The target is an AprI/Inh family metalloprotease inhibitor from Alphaproteobacteria.

Target sequence: MKRLVLAFLAIATPAMAADKLAPPSKVQTMWGDVAVMNAKDEDPCSVTLFDDKVPGGYRITQYDGCDKAYPVMAKVKAWRVYTDGQMSFADSKGKDLIRFKGKEYHYFAIKKVDGIAKIYSAQEVAE

Starting nanobody, numbered sequentially along the chain: QVQLQESGGGLVQAGGSLRLSCAASGSIVRIFAMGWYRQAPGKEREFVAGIDASGRTNYADSVKGRFTISRDNAKNTVYLQMNSLKPEDTAVYYCAVLAFVPIDPGSGRLTLKKYWGQGTQVTVSS

Predicted structure:
Amino acid sequence: MKRLVLAFLAIATPAMAADKLAPPSKVQTMWGDVAVMNAKDEDPCSVTLFDDKVPGGYRITQYDGCDKAYPVMAKVKAWRVYTDGQMSFADSKGKDLIRFKGKEYHYFAIKKVDGIAKIYSAQEVAE
Amino acid sequence: QVQLQESGGGLVQAGGSLRLSCAASGSIVRIFAMGWYRQAPGKEREFVAGIDASGRTNYADSVKGRFTISRDNAKNTVYLQMNSLKPEDTAVYYCAVLAFVPIDPGSGRLTLKKYWGQGTQVTVSS
Repeated sequence: MKRLVLAFLAIATPAMAADKLAPPSKVQTMWGDVAVMNAKDEDPCSVTLFDDKVPGGYRITQYDGCDKAYPVMAKVKAWRVYTDGQMSFADSKGKDLIRFKGKEYHYFAIKKVDGIAKIYSAQEVAE
Repeated sequence: QVQLQESGGGLVQAGGSLRLSCAASGSIVRIFAMGWYRQAPGKEREFVAGIDASGRTNYADSVKGRFTISRDNAKNTVYLQMNSLKPEDTAVYYCAVLAFVPIDPGSGRLTLKKYWGQGTQVTVSS
């Protein structure tokens, strides 16, 4: 008599790949002053991206008026870079409030929040 | 309307030093970034040094350790201290400025614009 062994095939669904933060060496290529702008390159406000760690990512400071031009900036407490090269502004819990894609000195909002469309790095002082 | 005034170029012997200056004036609300480029005869213009509003600097590899960029925010002026000069540093040096400026007179709304100086000649003799 053959023994019937019921093998449950566990189909391991791949865990949704969590966004992985880039190593500090990547952050060190991207820190500095950036301009936050709308789609028409108007209403710029300055923020400074730092490479020291804070709750939620890396330290970000804002010049006066960023939160008046772009209300979401009142919630922004940190910035982050992901291994895929995307950048985000986040709250102190690390929740993305706005996410950008691009490279080096030119980043574009994946989805606009309060009209924020672009960030430009001051490291691009000329063409 | 923004104007850039460069100064400090000239002829210097190898191993010598020069200090370039660039003063920005006109309808500027904020200087976002300032920097220096150079162009030697028959070559493309190349980046030399940059400094942002927070004072973070960046240098071309060819000048690291020899050149120092700095700024005076009260005067809207950027400086390039060039030490240990070599003949290969011979070029026209251009100031570049990124600034927040009014879109329209009196509107209060701003845009970001890039400005170039006229250039100043630096010649390093061997």

All structures and binding effects described here are computed, and none has been tested experimentally.

Carrying F32→W in CDR1 and S54→T in CDR2, the first candidate is predicted to attach less firmly than the starting nanobody. Originally, F32 lies against target D33, V34, A35, S121 and A122, while S54 hydrogen-bonds to target D33. With both swaps the binder sits differently: both residues meet target P44, and W32 hydrogen-bonds to target S46. The larger side chains may not fit the original arrangement. The starting design remains the incumbent, the best so far.

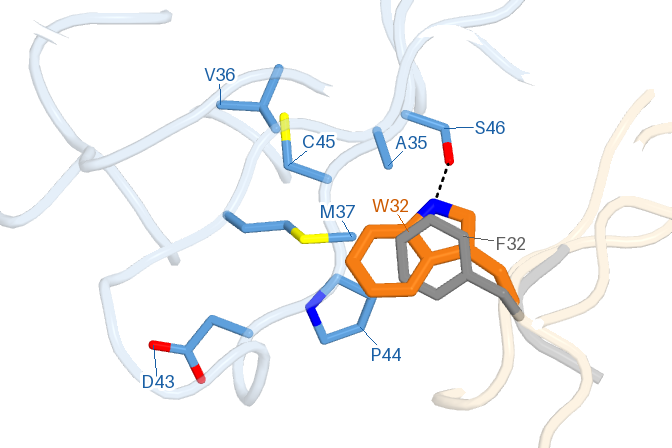
F32→W near target A35, P44 and S46, with the old binder laid onto the new pose, the old side chain gray, the new one orange and target residues blue. Throughout, dashed lines are the polar contacts of just the one model drawn; the description keeps to bonds found in a majority of the models.

Introducing G35→D in CDR1 and L110→F in CDR3 lowers the predicted affinity. In the incumbent, G35 grazes target V125, while L110 rests on target P44 and shares a backbone hydrogen bond with target D43. The candidate cannot be placed reliably on the target, so its contacts cannot show which swap is responsible. Neither is kept.

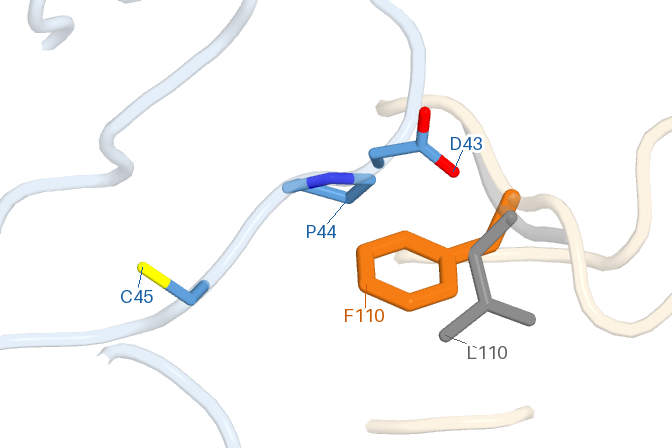
L110→F beside target D43, P44 and C45, with the candidate laid onto the earlier pose.

Relative to the incumbent, M34→A in CDR1 and I51→D in CDR2 make a better predicted binder. Position 34 only brushes the target before and after, and position 51 gains just a faint contact with target A126. Elsewhere, binder F47 gains target E127 and binder K114 gains target V125, while binder Y37 loses its hold on target A126. The benefit may be indirect, as the swapped residues' own contacts do not explain it. Both swaps are carried forward.

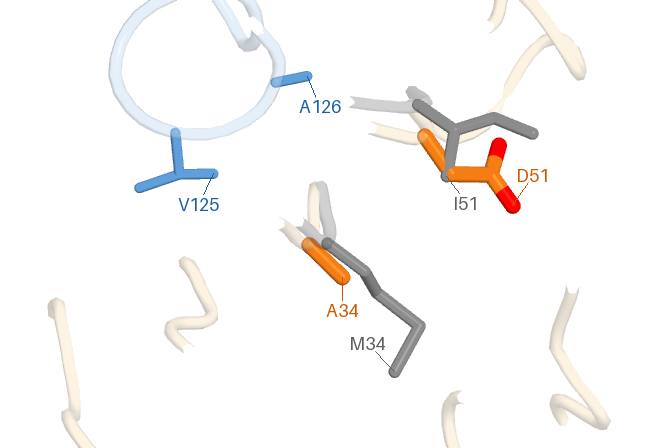
M34→A and I51→D, shown with target V125 and A126.

With L98→W in CDR3, the binder is expected to hold the target less firmly. Leucine packs against target V125, whereas tryptophan lies against the charged E124. Binder F47, S54 and L112 also lose contacts, suggesting that the bulky ring both gives up a hydrophobic match and disturbs the wider interface. L98 stays.

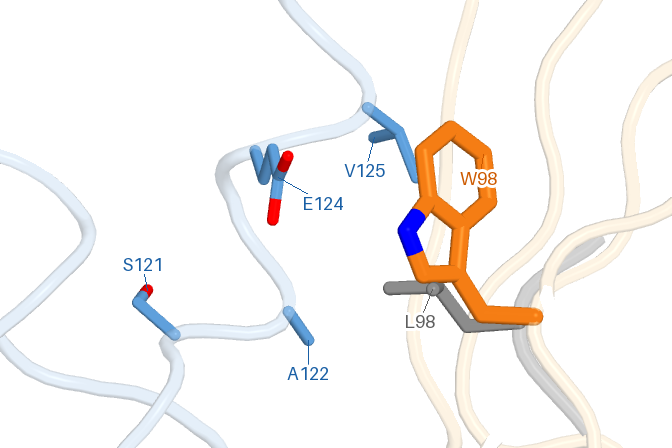
L98→W beside target S121, A122, E124 and V125.

Introducing G35→D alone sharply decreases the modeled affinity. Glycine sits at the edge of contact with target V125, and with aspartate no dependable binding arrangement emerges. A likely reason is that a charged side chain is forced into a tight space beside a nonpolar valine. The incumbent stands.

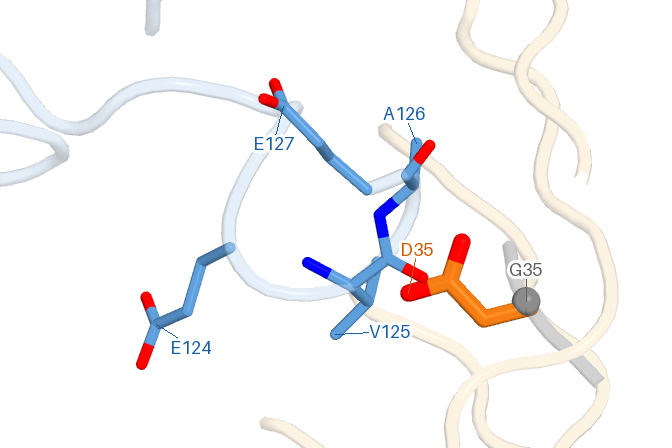
G35→D near target E124 through E127, with the candidate laid onto the earlier pose.

Compared with the incumbent, G50→L in CDR2 gives a poorer predicted binder. Glycine only skims target V125 and A126, while leucine packs against target Q123 and V125. Binder A33 gains target V125 and binder Y37 recovers target A126, but binder F47 loses target E127. The added contacts do not explain the decline, and they show that more packing need not favor a design. G50 is retained.

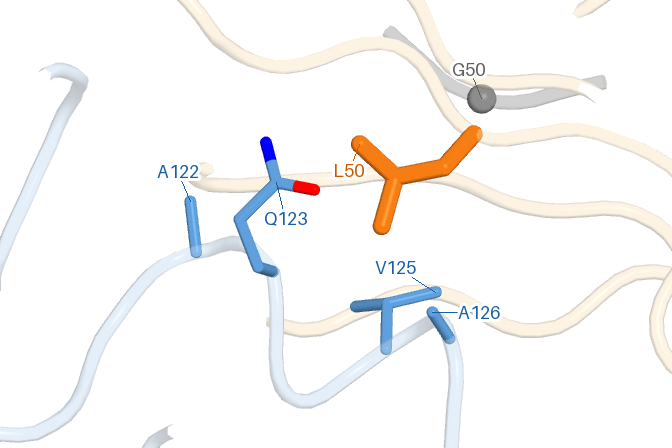
G50→L among target A122, Q123, V125 and A126.

Carrying A34→F in CDR1 and L98→Y in CDR3, the binder is predicted to attach far less firmly. Beforehand, A34 lightly touches target V125 and A126, and L98 packs against that same valine. Afterward, the binder has no convincing placement. Two new aromatic rings may crowd this region, though their effects cannot be separated. Both are dropped.

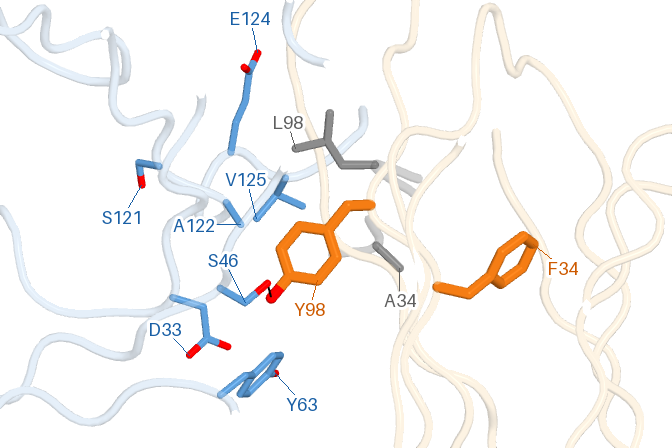
L98→Y and A34→F, with target residues including D33, A122, E124 and V125.

Introducing L98→S reduces the computed affinity. Serine scarcely reaches target E124 and V125, so the leucine's packing disappears, along with contacts made by binder F47, S54 and K114. Since tryptophan also fares worse here, position 98 appears to suit a medium-sized hydrophobic side chain. Leucine again stays.

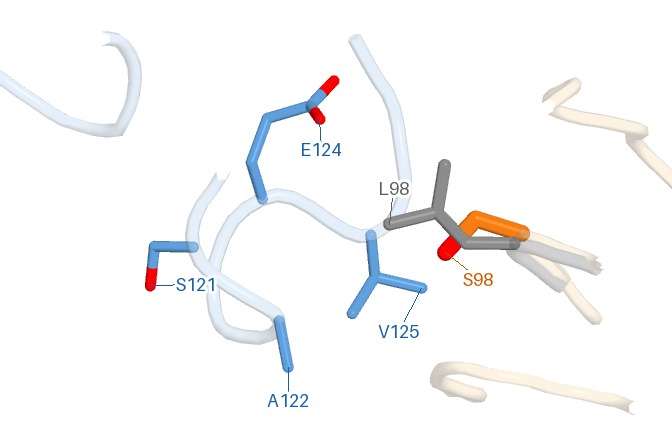
L98→S beside target S121, A122, E124 and V125.

Relative to the incumbent, A33→W in CDR1 and N58→L in CDR2 make a much poorer predicted binder. A33 fits against target A122, and N58 hydrogen-bonds to the backbone of target A126. The candidate's position on the target is uncertain. Tryptophan may be too large for the alanine's space, and a leucine side chain cannot form hydrogen bonds, so either could contribute. Neither is adopted.

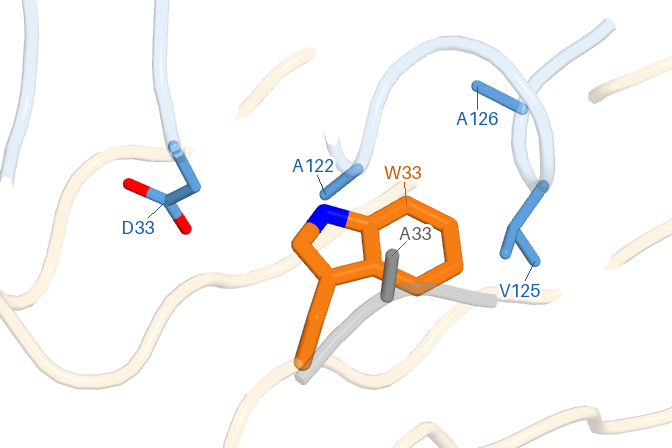
A33→W with target D33, A122, V125 and A126.

With D52→H in CDR2, the binder is expected to attach far more firmly. The aspartate places a negative charge against target D33, which is also negative. Histidine packs against target G32, D33 and A122 and hydrogen-bonds to the backbone at target D33 and E127. Binder N58 also gains a bond to the backbone of target E127, and binder A96 meets target V125. Relief of repulsion, together with a bridge between two target segments, probably accounts for the gain. This candidate becomes the incumbent.

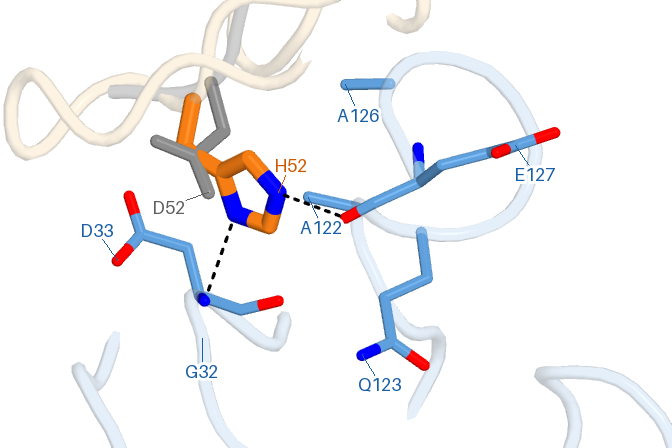
D52→H among target G32, D33, A122 and E127.

Introducing G35→A in CDR1 and T111→V in CDR3 greatly decreases the predicted affinity. Alanine presses on target V125, which glycine only grazed, but binder Y37 and A96 lose that valine and binder H52 loses its bond to target E127. V111 lacks threonine's hydroxyl and gives up the hydrogen bond to the backbone of target D41. Crowding at position 35 would agree with the aspartate result, although the lost bond may matter too. Both swaps are discarded.

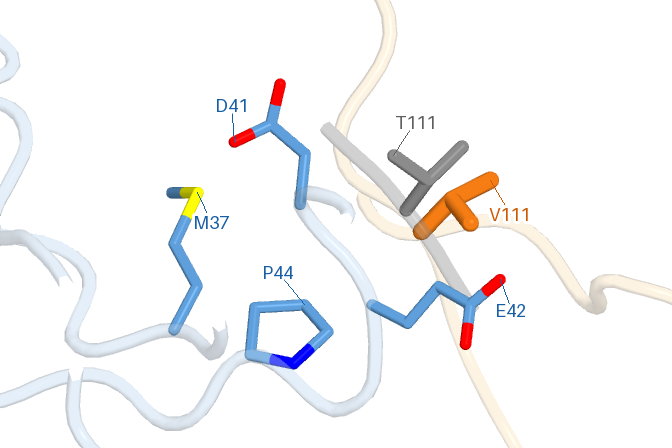
T111→V near target M37, D41, E42 and P44.

Set against the incumbent, F100→Y in CDR3 makes a roughly equivalent predicted binder. Phenylalanine lies against target A35 and P44. Tyrosine keeps the latter contact and hydrogen-bonds to target S46, while binder R30 loses its own bond to that serine and binder L98 gains target Y120. The gains and losses seem to cancel, and F100 stays.

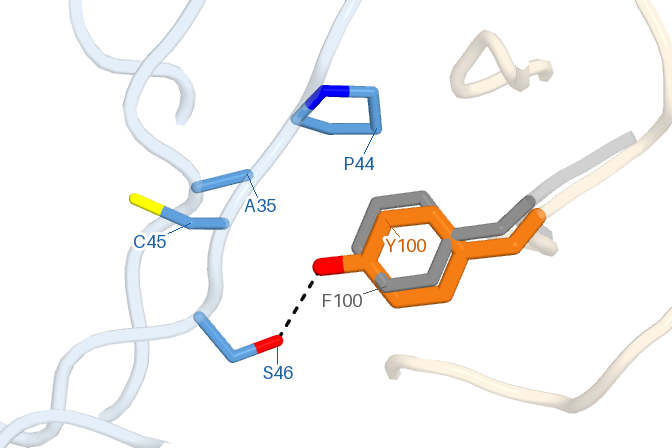
F100→Y beside target A35, P44, C45 and S46.

Carrying G50→H in CDR2 and F100→L in CDR3, the binder is predicted to hold on much less firmly. G50 lies just within reach of target A126, and F100 covers target A35 and P44, but the candidate yields no trustworthy complex. Bulk at position 50 may be unwelcome, as G50→L suggested, and losing the ring at 100 may add to the cost. The incumbent is unchanged.

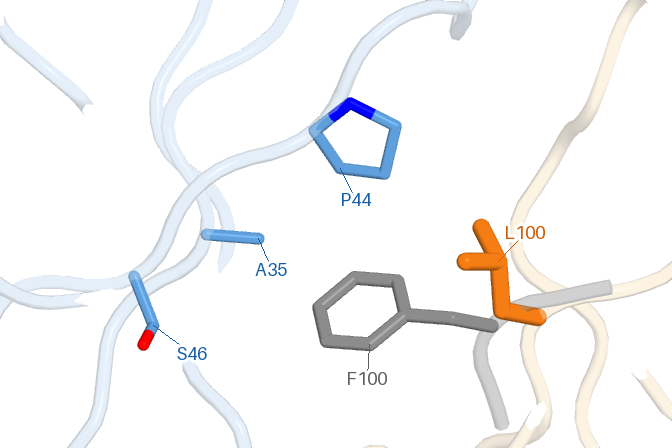
F100→L with target A35, P44 and S46.

Introducing A96→D and F100→I, both in CDR3, steeply lowers the modeled affinity. The incumbent sets A96 against target V125 and F100 against target A35 and P44, whereas the candidate cannot be positioned with confidence. Charge beside the valine and a branched side chain in place of a flat ring are both plausible causes. Neither swap is kept.

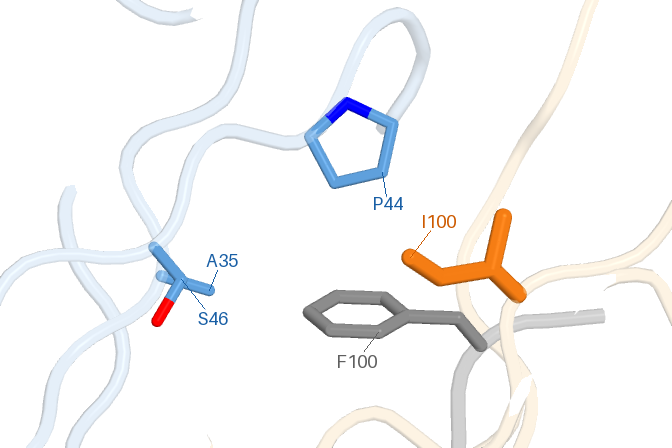
F100→I with target A35, P44 and S46.

Relative to the incumbent, A53→L and R56→K, both in CDR2, make a better predicted binder. L53 preserves the backbone hydrogen bond to target D33 and adds packing against target Y63. K56, like arginine, rests on target W31 and bonds to its backbone. Binder R30 loses its bond to target S46. The new hydrophobic contact is a plausible source of the gain, but neither swap is tested alone. Both are kept.

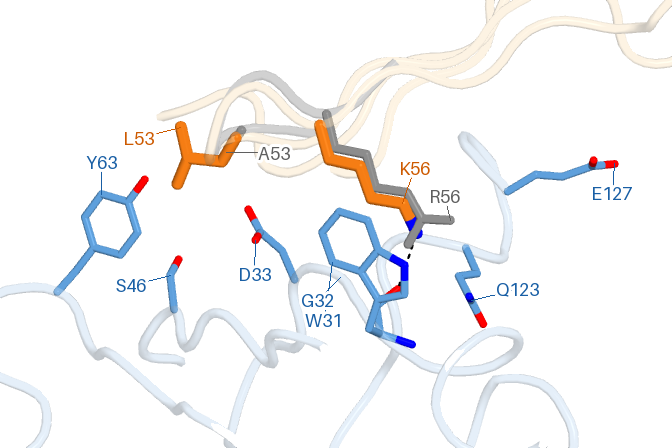
A53→L and R56→K near target W31, G32, D33 and Y63.

The best design overall combines M34→A, I51→D, D52→H, A53→L and R56→K, and it is predicted to bind far better than the starting nanobody, with a confidently modeled interface.

Final sequence: QVQLQESGGGLVQAGGSLRLSCAASGSIVRIFAAGWYRQAPGKEREFVAGDHLSGKTNYADSVKGRFTISRDNAKNTVYLQMNSLKPEDTAVYYCAVLAFVPIDPGSGRLTLKKYWGQGTQVTVSS

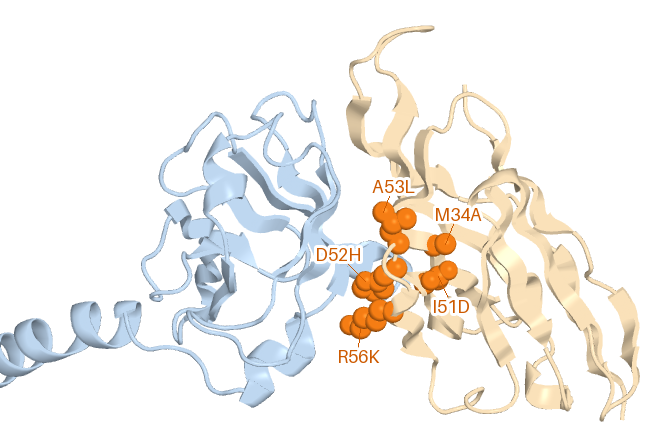
The whole final complex, with the target pale blue, the binder pale orange and side chains that differ from the start as orange spheres.

The predictions favor a binder that engages three parts of this target. Around the target's D33 strand, they favor phenylalanine at binder position 32, alanine at 33, histidine rather than aspartate at 52, and a hydrogen-bonding serine at 54. Binder L53 and K56, favored as a pair, reach target Y63 and W31.

At the target's terminal helix, they favor modest nonpolar side chains, binder A96 and L98, against target V125, with binder G35 and G50 leaving room. Binder Y37, F47 and N58 hold the chain's end, and binder K114 forms a salt bridge with target E124. Binder A34 and D51 appear to help indirectly as a pair.

Along the target's D41 to P44 loop, the favored design has an aromatic ring at binder position 100, a positive R109 facing target E42 and D43, and hydrogen bonds from binder T111 and the backbone of binder L110. Of these, only position 100 is varied alone.

The predictions argue against negative charge beside target D33 or V125, added bulk at binder positions 35 and 50, and either a very large or a small polar side chain at binder position 98.